The site addressed here, on the cell division protein ZapA from Candidatus Kinetoplastibacterium, poses a problem of mixed chemistry. It is largely helical, with a short strand and a loop at its margins, and its few hydrophobic side chains lie among hydroxyls, amides and charges. An antibody Fv must cover the nonpolar patches while compensating the polar groups for the water it displaces. Every structure and binding outcome described here is computed, and none comes from measurement.

The target sequence is: MKQIDVSILGRDYSLVCSESEKDNLISAVSYVNDLASQIQEKSKSYTNERVAVMVALQIAGELMGTKISDKSSIIEGVSIGEIREKIDSISLRIESILKK

The starting Fv is: VH: EVQLVESGGGLVQPGGSLRLSCAASGFTVSKYSMSWVRQAPGKGLEWVATIYSGIDSTYYLDSVKGRFTISRDSSKNTLYLQMNSLRAEDTAVYYCAPILLSDENYWGQGTLVTVSS VL: DIQMTQSPSSLSASVGDRVTITCKASQNIYSRLAWYQQKPGKAPKTLIYLASFLATGVPSRFSGSGSGTDFTLTISSLQPEDFATYFCLQALRAPLTFGQGTKVEIK

Here is the predicted structure of the unmutated complex.
Amino acid sequence: MKQIDVSILGRDYSLVCSESEKDNLISAVSYVNDLASQIQEKSKSYTNERVAVMVALQIAGELMGTKISDKSSIIEGVSIGEIREKIDSISLRIESILKK
Amino acid sequence: EVQLVESGGGLVQPGGSLRLSCAASGFTVSKYSMSWVRQAPGKGLEWVATIYSGIDSTYYLDSVKGRFTISRDSSKNTLYLQMNSLRAEDTAVYYCAPILLSDENYWGQGTLVTVSS
Amino acid sequence: DIQMTQSPSSLSASVGDRVTITCKASQNIYSRLAWYQQKPGKAPKTLIYLASFLATGVPSRFSGSGSGTDFTLTISSLQPEDFATYFCLQALRAPLTFGQGTKVEIK
């Protein structure tokens, strides 16, 4: 088993995986970090929590988009910015629920 | 505005060394996974090396392992490729880019490395 | 290692034609594929990232599709400025691998 120390959004994590999974895990962490950096560059006022939710939705959209993508104007207009707008709406609703 | 500028290429004899630089502006090198990609004259694109964000793990094309070292200096916002024990087959234009993920065109102009006796 | 097989190696087409270029991965790369355009003497330009998303400023006549192992770049109506070589790249994990390229010539 291998321990891999990583930094994501200013926090440190120690992850454990098999030797055969190490390269895939490094690629996954790097993908998350690159998405987070991209979102932060375009929306400098976002908190790390909002960025993390946007990364999660981007990844979820990738999974759903391979099955539910439409060839209409949505496909041509689908961008990280449009996904981020949806994330912002969902984040505000989640925050209101959590305040109770 | 993002700009990547490669430099440090030139003519060198086999067995020699060069250090390539990729200076970035409008873009923070340490926040992204960065790669070197090369193209021999008349040939296709070939990935050379990557340094991953968050982990600083480095990966290399098999034919350059042990000879090339990718690194970066956050204080200078610059990516490097140290190339040692150069061979004729290393002759190429070298590009730096964050090729793992980008919705923008972040490629530099390239720097030519010629390895010839 | 993940091999990328790109086809065709070259093609000739007329302005207005629909052009299709394919890229096949030797193992599942999910949607971690990008397409690049390169004109002679120039750096590559990103066209498509994550298999199907257009990079900023890329004309809508370009589209990408596919997931898993089979991927397609389509130019719906070829224009004179589309004369170039096109490359795919798997971006799932190192060693990162490009397809060998497709040269598009306009009649």
């Amino acid at each position: 088993m291998k321990q891999i120390d990583v930094s994501i959004l200013g926090r440190d994590y120690s992850l454990v995986c098999s030797e055969s999974e190490k390269d895939n895990l490094i690629s996954a962490v790097s993908y998350v970090n690159d998405l987070a950096s991209q979102i932060q560059e375009k929306s400098k006022s976002y908190t790390n929590e909002r960025v993390a939710v946007m990364v999660a939705l981007q990844i979820a959209g990738e999974l759903m988009g391979t099955k539910i993508s439409d060839k209409s104007s949505i496909i041509e207009g689908v961008s990280i910015g449009e996904i981020r707008e949806k994330i912002d709406s969902i984040s505000l609703r989640i925050e209101s629920i959590l305040k109770k | 505005e993002v700009q990547l500028v490669e430099s440090g290429g030139g003519l060198v004899q086999p067995g020699g060394s060069l250090r390539l630089s990729c200076a970035a502006s409008g873009f923070t090198v340490s926040k992204y996974s960065m790669s070197w990609v090369r193209q021999a004259p008349g040939k296709g694109l070939e990935w050379v090396a990557t340094i991953y964000s968050g982990i600083d793990s480095t990966y290399y094309l098999d034919s350059v392992k042990g000879r090339f070292t990718i690194s970066r200096d956050s204080s200078k916002n610059t990516l490097y490729l140290q190339m040692n024990s150069l061979r004729a087959e290393d002759t190429a234009v070298y590009y730096c880019a964050p090729i793992l993920l980008s919705d923008e065109n972040y490629w530099g102009q390239g720097t030519l490395v010629t390895v010839s006796s | 290692d993940i091999q990328m097989t790109q086809s065709p190696s070259s093609l000739s087409a007329s302005v207005g034609d629909r052009v299709t270029i394919t890229c096949k991965a030797s193992q599942n790369i999910y949607s971690r594929l990008a397409w690049y355009q390169q004109k002679p003497g120039k750096a590559p330009k990103t066209l498509i990232y994550l298999a199907s998303f257009l990079a900023t400023g890329v004309p809508s006549r370009f589209s990408g599709s596919g997931s898993g192992t089979d991927f397609t770049l389509t130019i719906s109506s070829l224009q004179p400025e589309d004369f170039a070589t096109y490359f795919c790249l798997q971006a799932l994990r190192a060693p990162l691998t490009f397809g060998q390229g497709t040269k598009v010539e306009i009649k």

Residues are numbered sequentially along each chain, without a standard antibody scheme. Each step is made on the best design so far and compared with it.

For the first variant, heavy-chain D103S, predicted affinity is similar to that of the starting design. Asp103, in CDR-H3, hydrogen-bonds to target Gln38 and forms a salt bridge with Lys42, whereas serine only grazes them. Meanwhile light-chain Arg32 gains a salt bridge with target Glu62, and light-chain Phe53 meets target Lys67. Either the original ion pair is worth little or these gains offset it. The mutation is not kept.

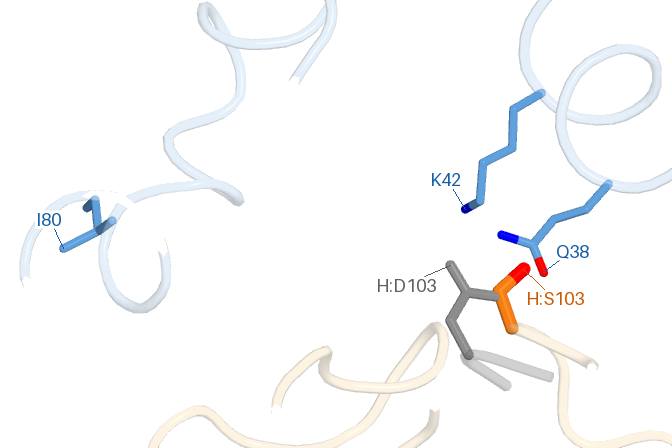
Heavy-chain D103S near target Gln38 and Lys42, with the old side chain gray, the new one orange and target residues blue. In every panel, a dashed line is a polar contact in that particular model; the description keeps to bonds found in a majority of the models.

There is reason to expect that heavy-chain Y52S/G54S/D103N with light-chain Y49M makes binding much weaker. In the starting heavy chain, Tyr52 rests on target Ile26 and Ser30, Gly54 makes a backbone hydrogen bond with the target strand at Ser7, and Asp103 engages Gln38 and Lys42. Light-chain Tyr49, in the framework, has no consistent contact. The variant cannot be placed reliably on the target, and although the CDR-H2 mutations are plausible causes, none is isolated.

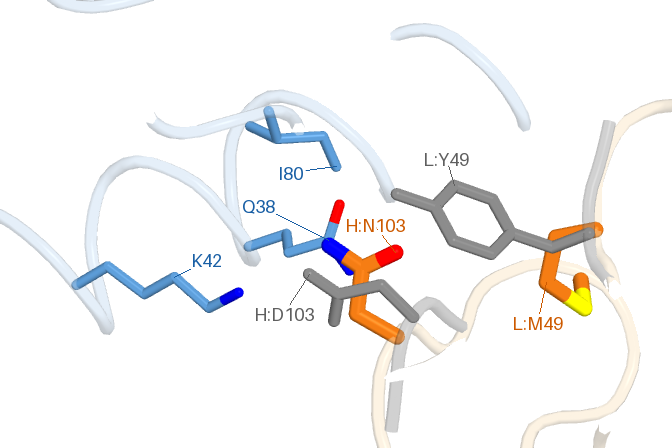
Heavy-chain D103N and light-chain Y49M, laid onto the earlier pose, with target Gln38 and Lys42.

Light-chain L50M is predicted to strengthen the interaction. Leu50, in CDR-L2, lies against target Tyr31, but the longer, unbranched methionine lies against Glu62, and the Fv shifts. Light-chain Phe53 now meets Glu62 too. In the heavy chain, Thr28 gains a hydrogen bond to target Glu41 and Leu101 reaches Gln38, while Asp103 loses its salt bridge. The benefit may therefore come from reseating the whole interface. This variant becomes the best design so far.

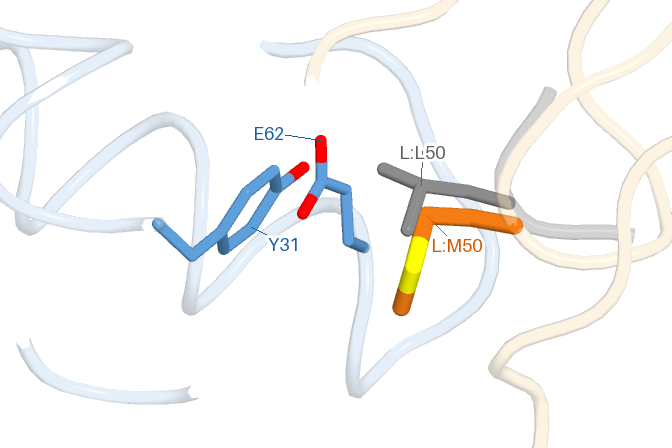
Light-chain L50M with target Tyr31 and Glu62, the old binder laid onto the new pose.

Following heavy-chain S53T, the target is expected to be bound less well. Ser53, in CDR-H2, hydrogen-bonds to target Ser30, Asn33 and Asp34. Threonine keeps Asp34 and a bond to the Ser30 backbone but gives up Asn33. Heavy-chain Thr28 and Tyr52 also lose target Glu41 and Ser27, respectively, although light-chain Met50 gains Tyr31. The added methyl probably fits poorly in this close polar network, and serine stays.

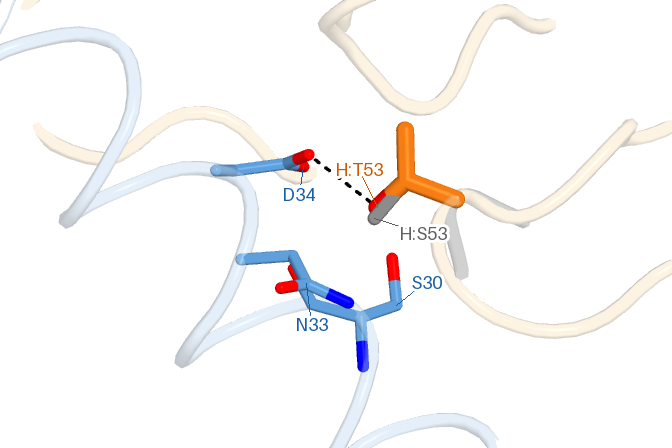
Heavy-chain S53T with target Ser30, Asn33 and Asp34.

The predicted affinity conferred by light-chain S52K roughly equals that of the best design so far. Ser52, in CDR-L2, makes no lasting contact, and lysine only brushes target Gly65. With no acidic partner engaged, the new charge apparently adds little, and the mutation is set aside.

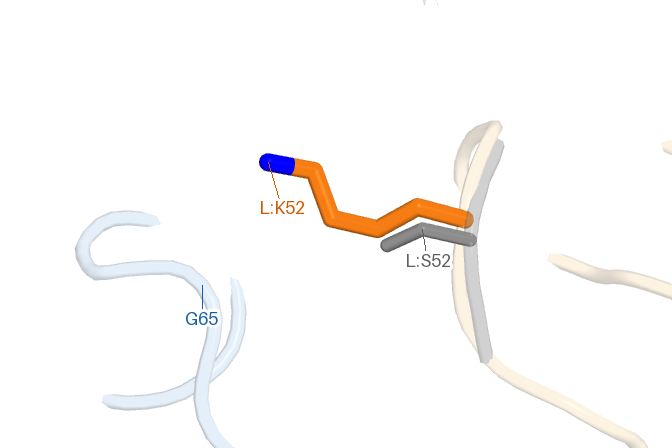
Light-chain S52K near target Gly65.

Heavy-chain Y52E/G54R/Y59M with light-chain F53Q gives a far lower predicted affinity. The mutations remove the heavy-chain rings that cover target Ile26, Tyr52 and Tyr59, together with the hydrogen bond from Tyr59 to target Asp23. They also put a bulky residue where heavy-chain Gly54 meets the target strand, and take light-chain Phe53 from its place against target Glu62 and the Gly65 to Lys67 loop. No dependable pose emerges, so the loss cannot be apportioned.

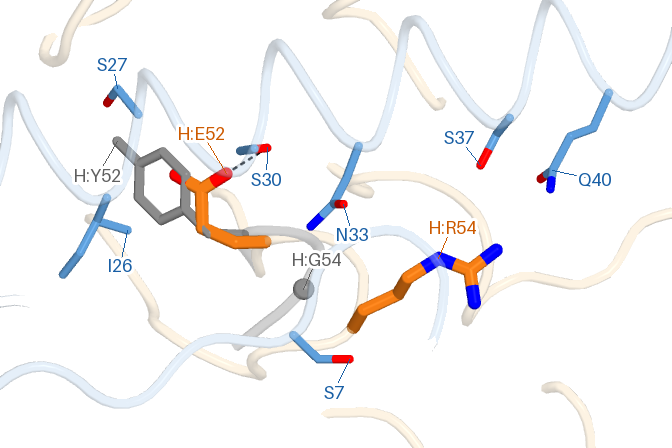
Heavy-chain Y52E/G54R with target residues including Ser7, Ile26, Ser27 and Ser30.

Heavy-chain I55S/I99L with light-chain S52K/L96Y can be expected to make binding stronger. In CDR-L3, Tyr96 hydrogen-bonds to target Ser27, where leucine had no stable contact, and light-chain Lys52 now settles against target Gly65. Heavy-chain Ser55 largely surrenders the packing of isoleucine on target Val6 and Ile26. Heavy-chain position 99 stays clear of the target with either residue, but neighboring Leu100 gains contact with target Ser30. The new hydroxyl at Ser27 is an attractive explanation, especially as S52K alone changed little, but the credit belongs to the set. All four mutations are carried forward.

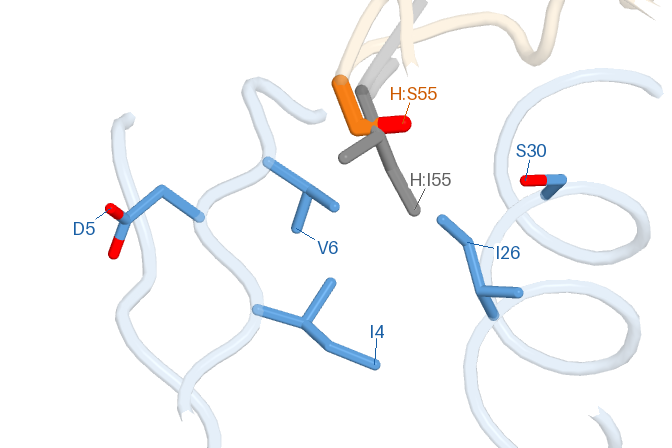
Heavy-chain I55S with target Asp5, Val6 and Ile26.

In the prediction, light-chain F53Y weakens the interaction. Phe53 spreads across target Glu62, Gly65, Thr66 and Lys67. Tyrosine hydrogen-bonds to the Thr66 backbone and still lies on Gly65 and Lys67, but no longer on Glu62 or Thr66. Satisfying the hydroxyl seems to cost more in ring packing than it returns, so phenylalanine remains.

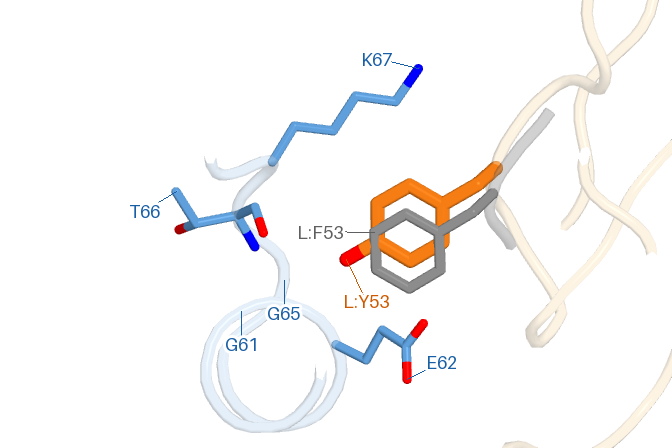
Light-chain F53Y with target Glu62, Gly65, Thr66 and Lys67.

After light-chain S31T, the target is predicted to be bound about as well as before. In the current pose, neither serine nor threonine holds a contact from this CDR-L1 position, so the methyl presumably has nothing to bury against. The design is unchanged.

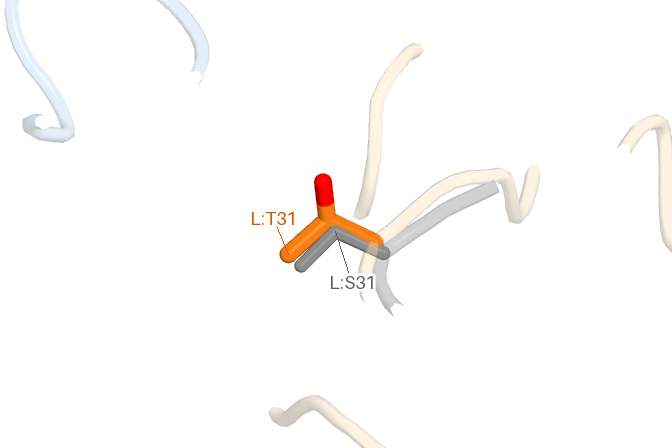
Light-chain S31T, with no target residue close enough to be drawn.

The computed affinity of heavy-chain K31L approximately matches that of the best design so far. This CDR-H1 residue hydrogen-bonds to target Ser37 through its backbone, which leucine does equally. Added packing against target Glu41 brings no clear benefit, suggesting that the main chain does the useful work here. Lysine is retained.

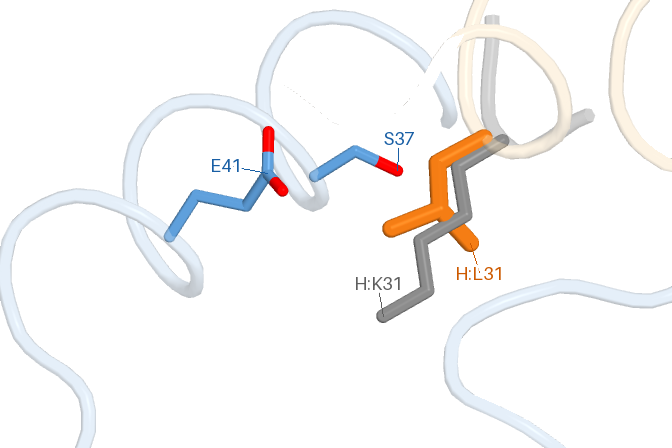
Heavy-chain K31L with target Ser37 and Glu41.

With heavy-chain S57L, predicted affinity is higher. Ser57, in CDR-H2, scarcely reaches target Ile26, whereas leucine packs against it, and heavy-chain Ser55 now closes on target Val6. Setting an aliphatic side chain against an exposed isoleucine probably buries more nonpolar surface at little polar cost. This variant becomes the best design so far.

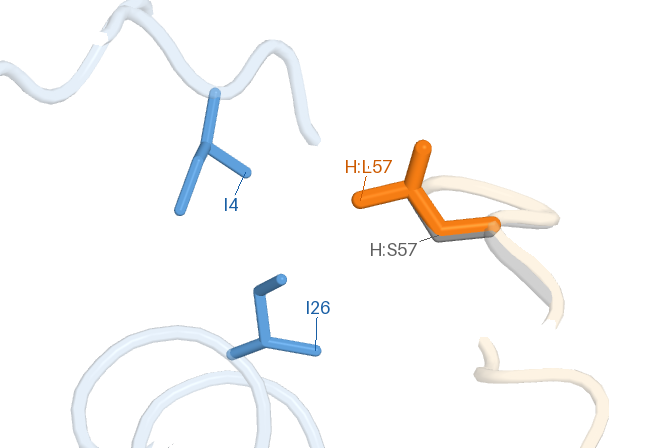
Heavy-chain S57L with target Ile4 and Ile26.

Heavy-chain L100G is expected to make binding much weaker. Leu100, in CDR-H3, sits against target Ser30, a contact that glycine cannot keep. Heavy-chain Ser33 and Ser53 gain hydrogen bonds to Ser30, but heavy-chain Thr28, Ser55 and Leu101 lose target Glu41, Val6 and Leu35, respectively. Losses so widely spread suggest that the leucine helps to seat the surrounding loops, and it is kept.

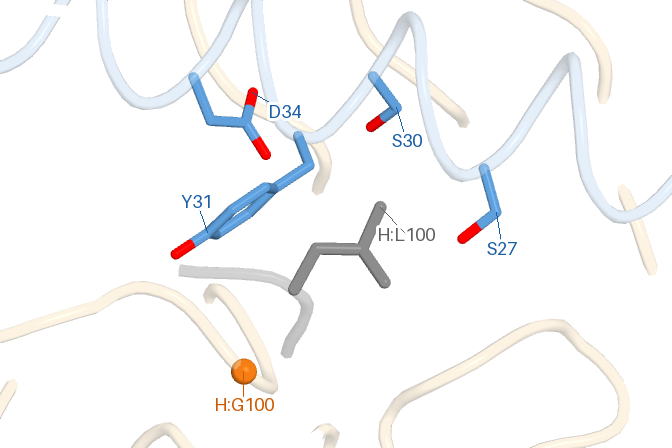
Heavy-chain L100G with target Ser27, Ser30, Tyr31 and Asp34.

Heavy-chain L100V is modelled as weakening the interaction, though less severely than glycine. Valine retains target Ser30 and adds Tyr31, with further heavy-chain gains nearby. However, heavy-chain Ser55 leaves target Val6, and light-chain Arg93 no longer packs on target Asn24. The order of leucine, valine and glycine suggests that hydrophobic bulk and reach both matter, so leucine again stays.

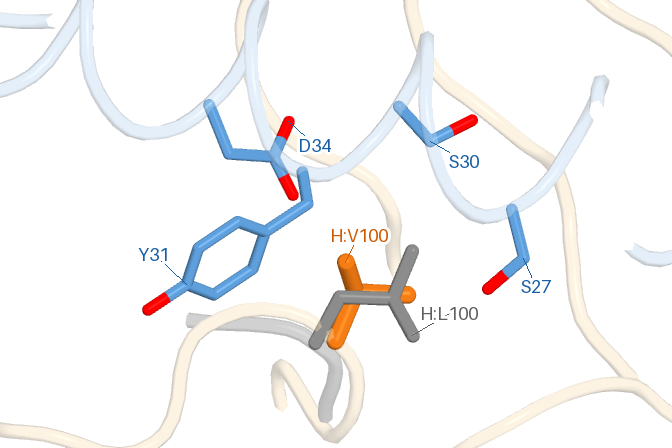
Heavy-chain L100V with target Ser27, Ser30, Tyr31 and Asp34.

Following heavy-chain L101P with light-chain A91L/A94P/Y96L, the target is predicted to be bound less tightly. Heavy-chain Leu101 covers target Asp34, Leu35 and Gln38, while proline meets only Tyr31. In CDR-L3, where the alanines made glancing contacts, Leu91 gains a backbone hydrogen bond to target Ser27 and Pro94 rests on Asp23, but the bond from Tyr96 to Ser27 disappears. Heavy-chain Thr28, Ser55 and Leu100 also lose contacts. The losses seem to outweigh the gains, though no mutation can be singled out, and the set is discarded.

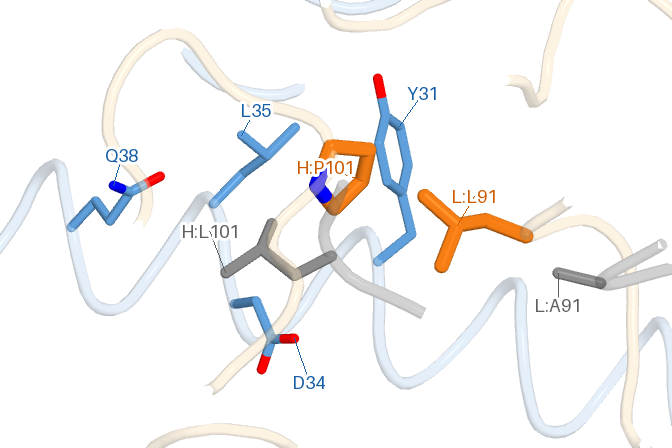
Heavy-chain L101P and light-chain A91L with target Tyr31, Asp34, Leu35 and Gln38.

The predicted affinity conferred by heavy-chain Y52G trails far behind that of the best design so far. The ring covers target Ile26 and Ser30, whereas glycine hardly meets even Ser30. The Fv shifts, breaking hydrogen bonds from heavy-chain Thr28 and Tyr32 to target Glu41 and from Tyr32 to the Gln38 backbone. Tyr52 thus appears to brace the pose, consistent with the large predicted losses in both earlier variants that replaced it.

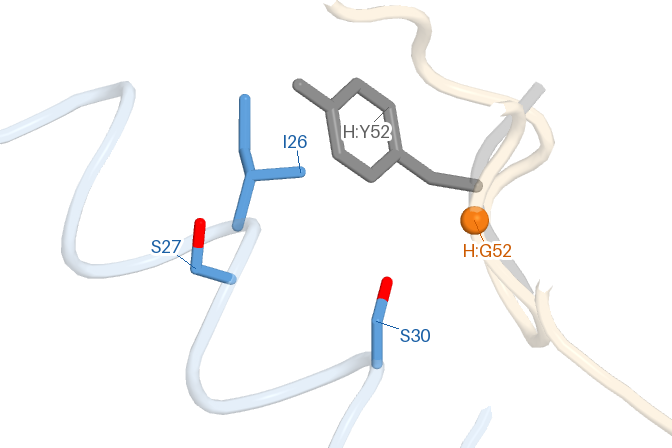
Heavy-chain Y52G with target Ile26, Ser27 and Ser30.

For light-chain R32N, predicted affinity is far lower. Arg32, in CDR-L1, lies against target Tyr31, which the shorter asparagine fails to engage. Heavy-chain Leu100 and Leu101 lose target Ser30 and Leu35, and light-chain Lys52 loses Gly65. Arginine's length and flat, charged end suit an aromatic partner, and this pairing may steady both chains. Arginine is retained.

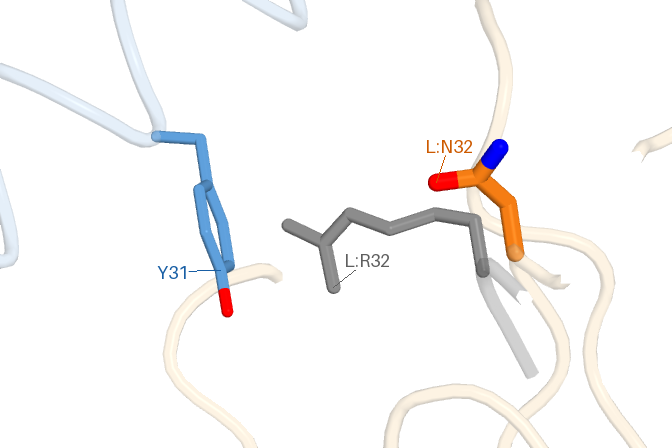
Light-chain R32N with target Tyr31.

There is reason to expect weaker binding from heavy-chain Y59K. Tyr59, in CDR-H2, hydrogen-bonds to target Asp23 and packs on Asp23 and Ile26. Lysine forms a salt bridge with Asp23, but abandons Ile26 and brings its charge close to target Lys22, while heavy-chain Leu100 loses Ser30. Repulsion and lost packing probably outweigh the ion pair, and tyrosine stays.

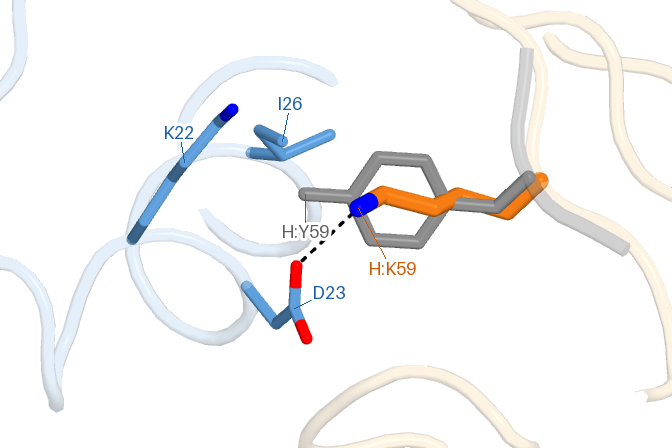
Heavy-chain Y59K with target Lys22, Asp23 and Ile26.

Heavy-chain Y32F/D103Y with light-chain M50L/K52R is predicted to weaken the interaction greatly. Heavy-chain Tyr32 hydrogen-bonds to target Glu41 and the backbones of Ser37 and Gln38, while phenylalanine keeps only packing on Ser37 and Gln38. Heavy-chain Tyr103 likewise trades a hydrogen bond to Gln38 for packing. In the light chain, Leu50 returns from target Glu62 to Tyr31, Arg52 only skims Gly61 and Gly65, and Phe53 loses Glu62 and Gly65. The missing Tyr32 hydroxyl and the reversal of L50M are both plausible causes, but they are not separated, and the set is dropped.

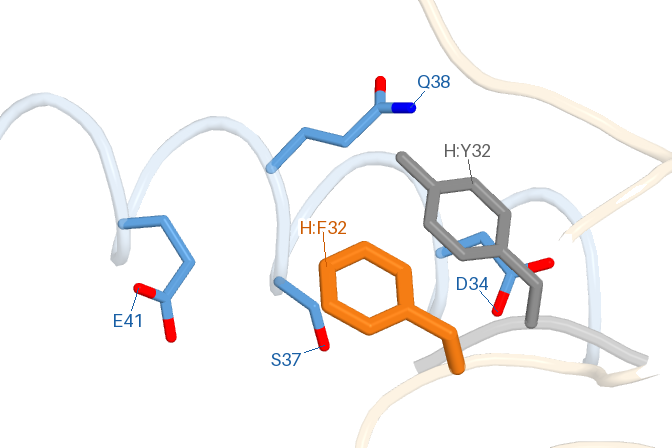
Heavy-chain Y32F with target Asp34, Ser37, Gln38 and Glu41.

The best design overall carries heavy-chain I55S/S57L/I99L and light-chain L50M/S52K/L96Y. It has a confidently modelled interface and is predicted to bind far better than the starting Fv.

Its sequence is: VH: EVQLVESGGGLVQPGGSLRLSCAASGFTVSKYSMSWVRQAPGKGLEWVATIYSGSDLTYYLDSVKGRFTISRDSSKNTLYLQMNSLRAEDTAVYYCAPLLLSDENYWGQGTLVTVSS VL: DIQMTQSPSSLSASVGDRVTITCKASQNIYSRLAWYQQKPGKAPKTLIYMAKFLATGVPSRFSGSGSGTDFTLTISSLQPEDFATYFCLQALRAPYTFGQGTKVEIK

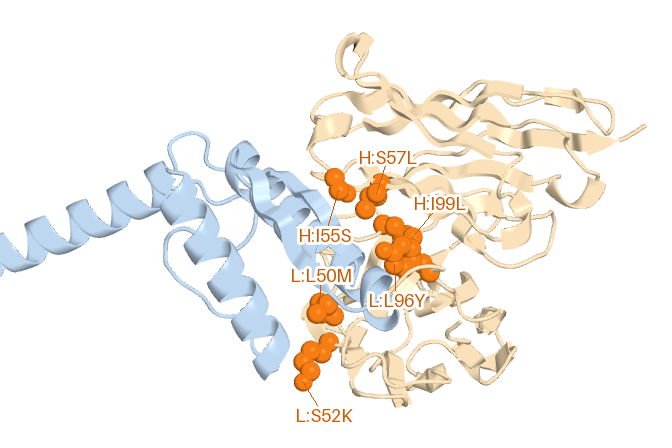
The final complex, with the target pale blue, the binder pale orange and side chains that differ from the start as orange spheres.

The predictions favor a binder that covers target Ile26 and Ser30 with substantial side chains: tyrosines at heavy-chain 52 and 59, and leucines at 57 and 100. Further along the helix, they favor a small serine at heavy-chain 53 for target Asn33 and Asp34. The preferred design also uses heavy-chain Leu101 against target Leu35, Tyr32 for hydrogen bonds around Ser37 to Glu41, and Gly54 against the target strand, though these are varied only in combinations. In the light chain, the favored residues are a long arginine at 32 against target Tyr31, methionine at 50 against Glu62, and phenylalanine at 53 against the adjoining loop, with Tyr96 a plausible partner for Ser27.

Position 31 of either chain and heavy-chain 103 tolerate the single mutations tried. The changes to avoid, on these predictions, are shrinking heavy-chain 52 or 100 or light-chain 32, branching heavy-chain 53, placing positive charge beside target Lys22, and gaining a hydrogen bond or salt bridge at the expense of a well-seated ring.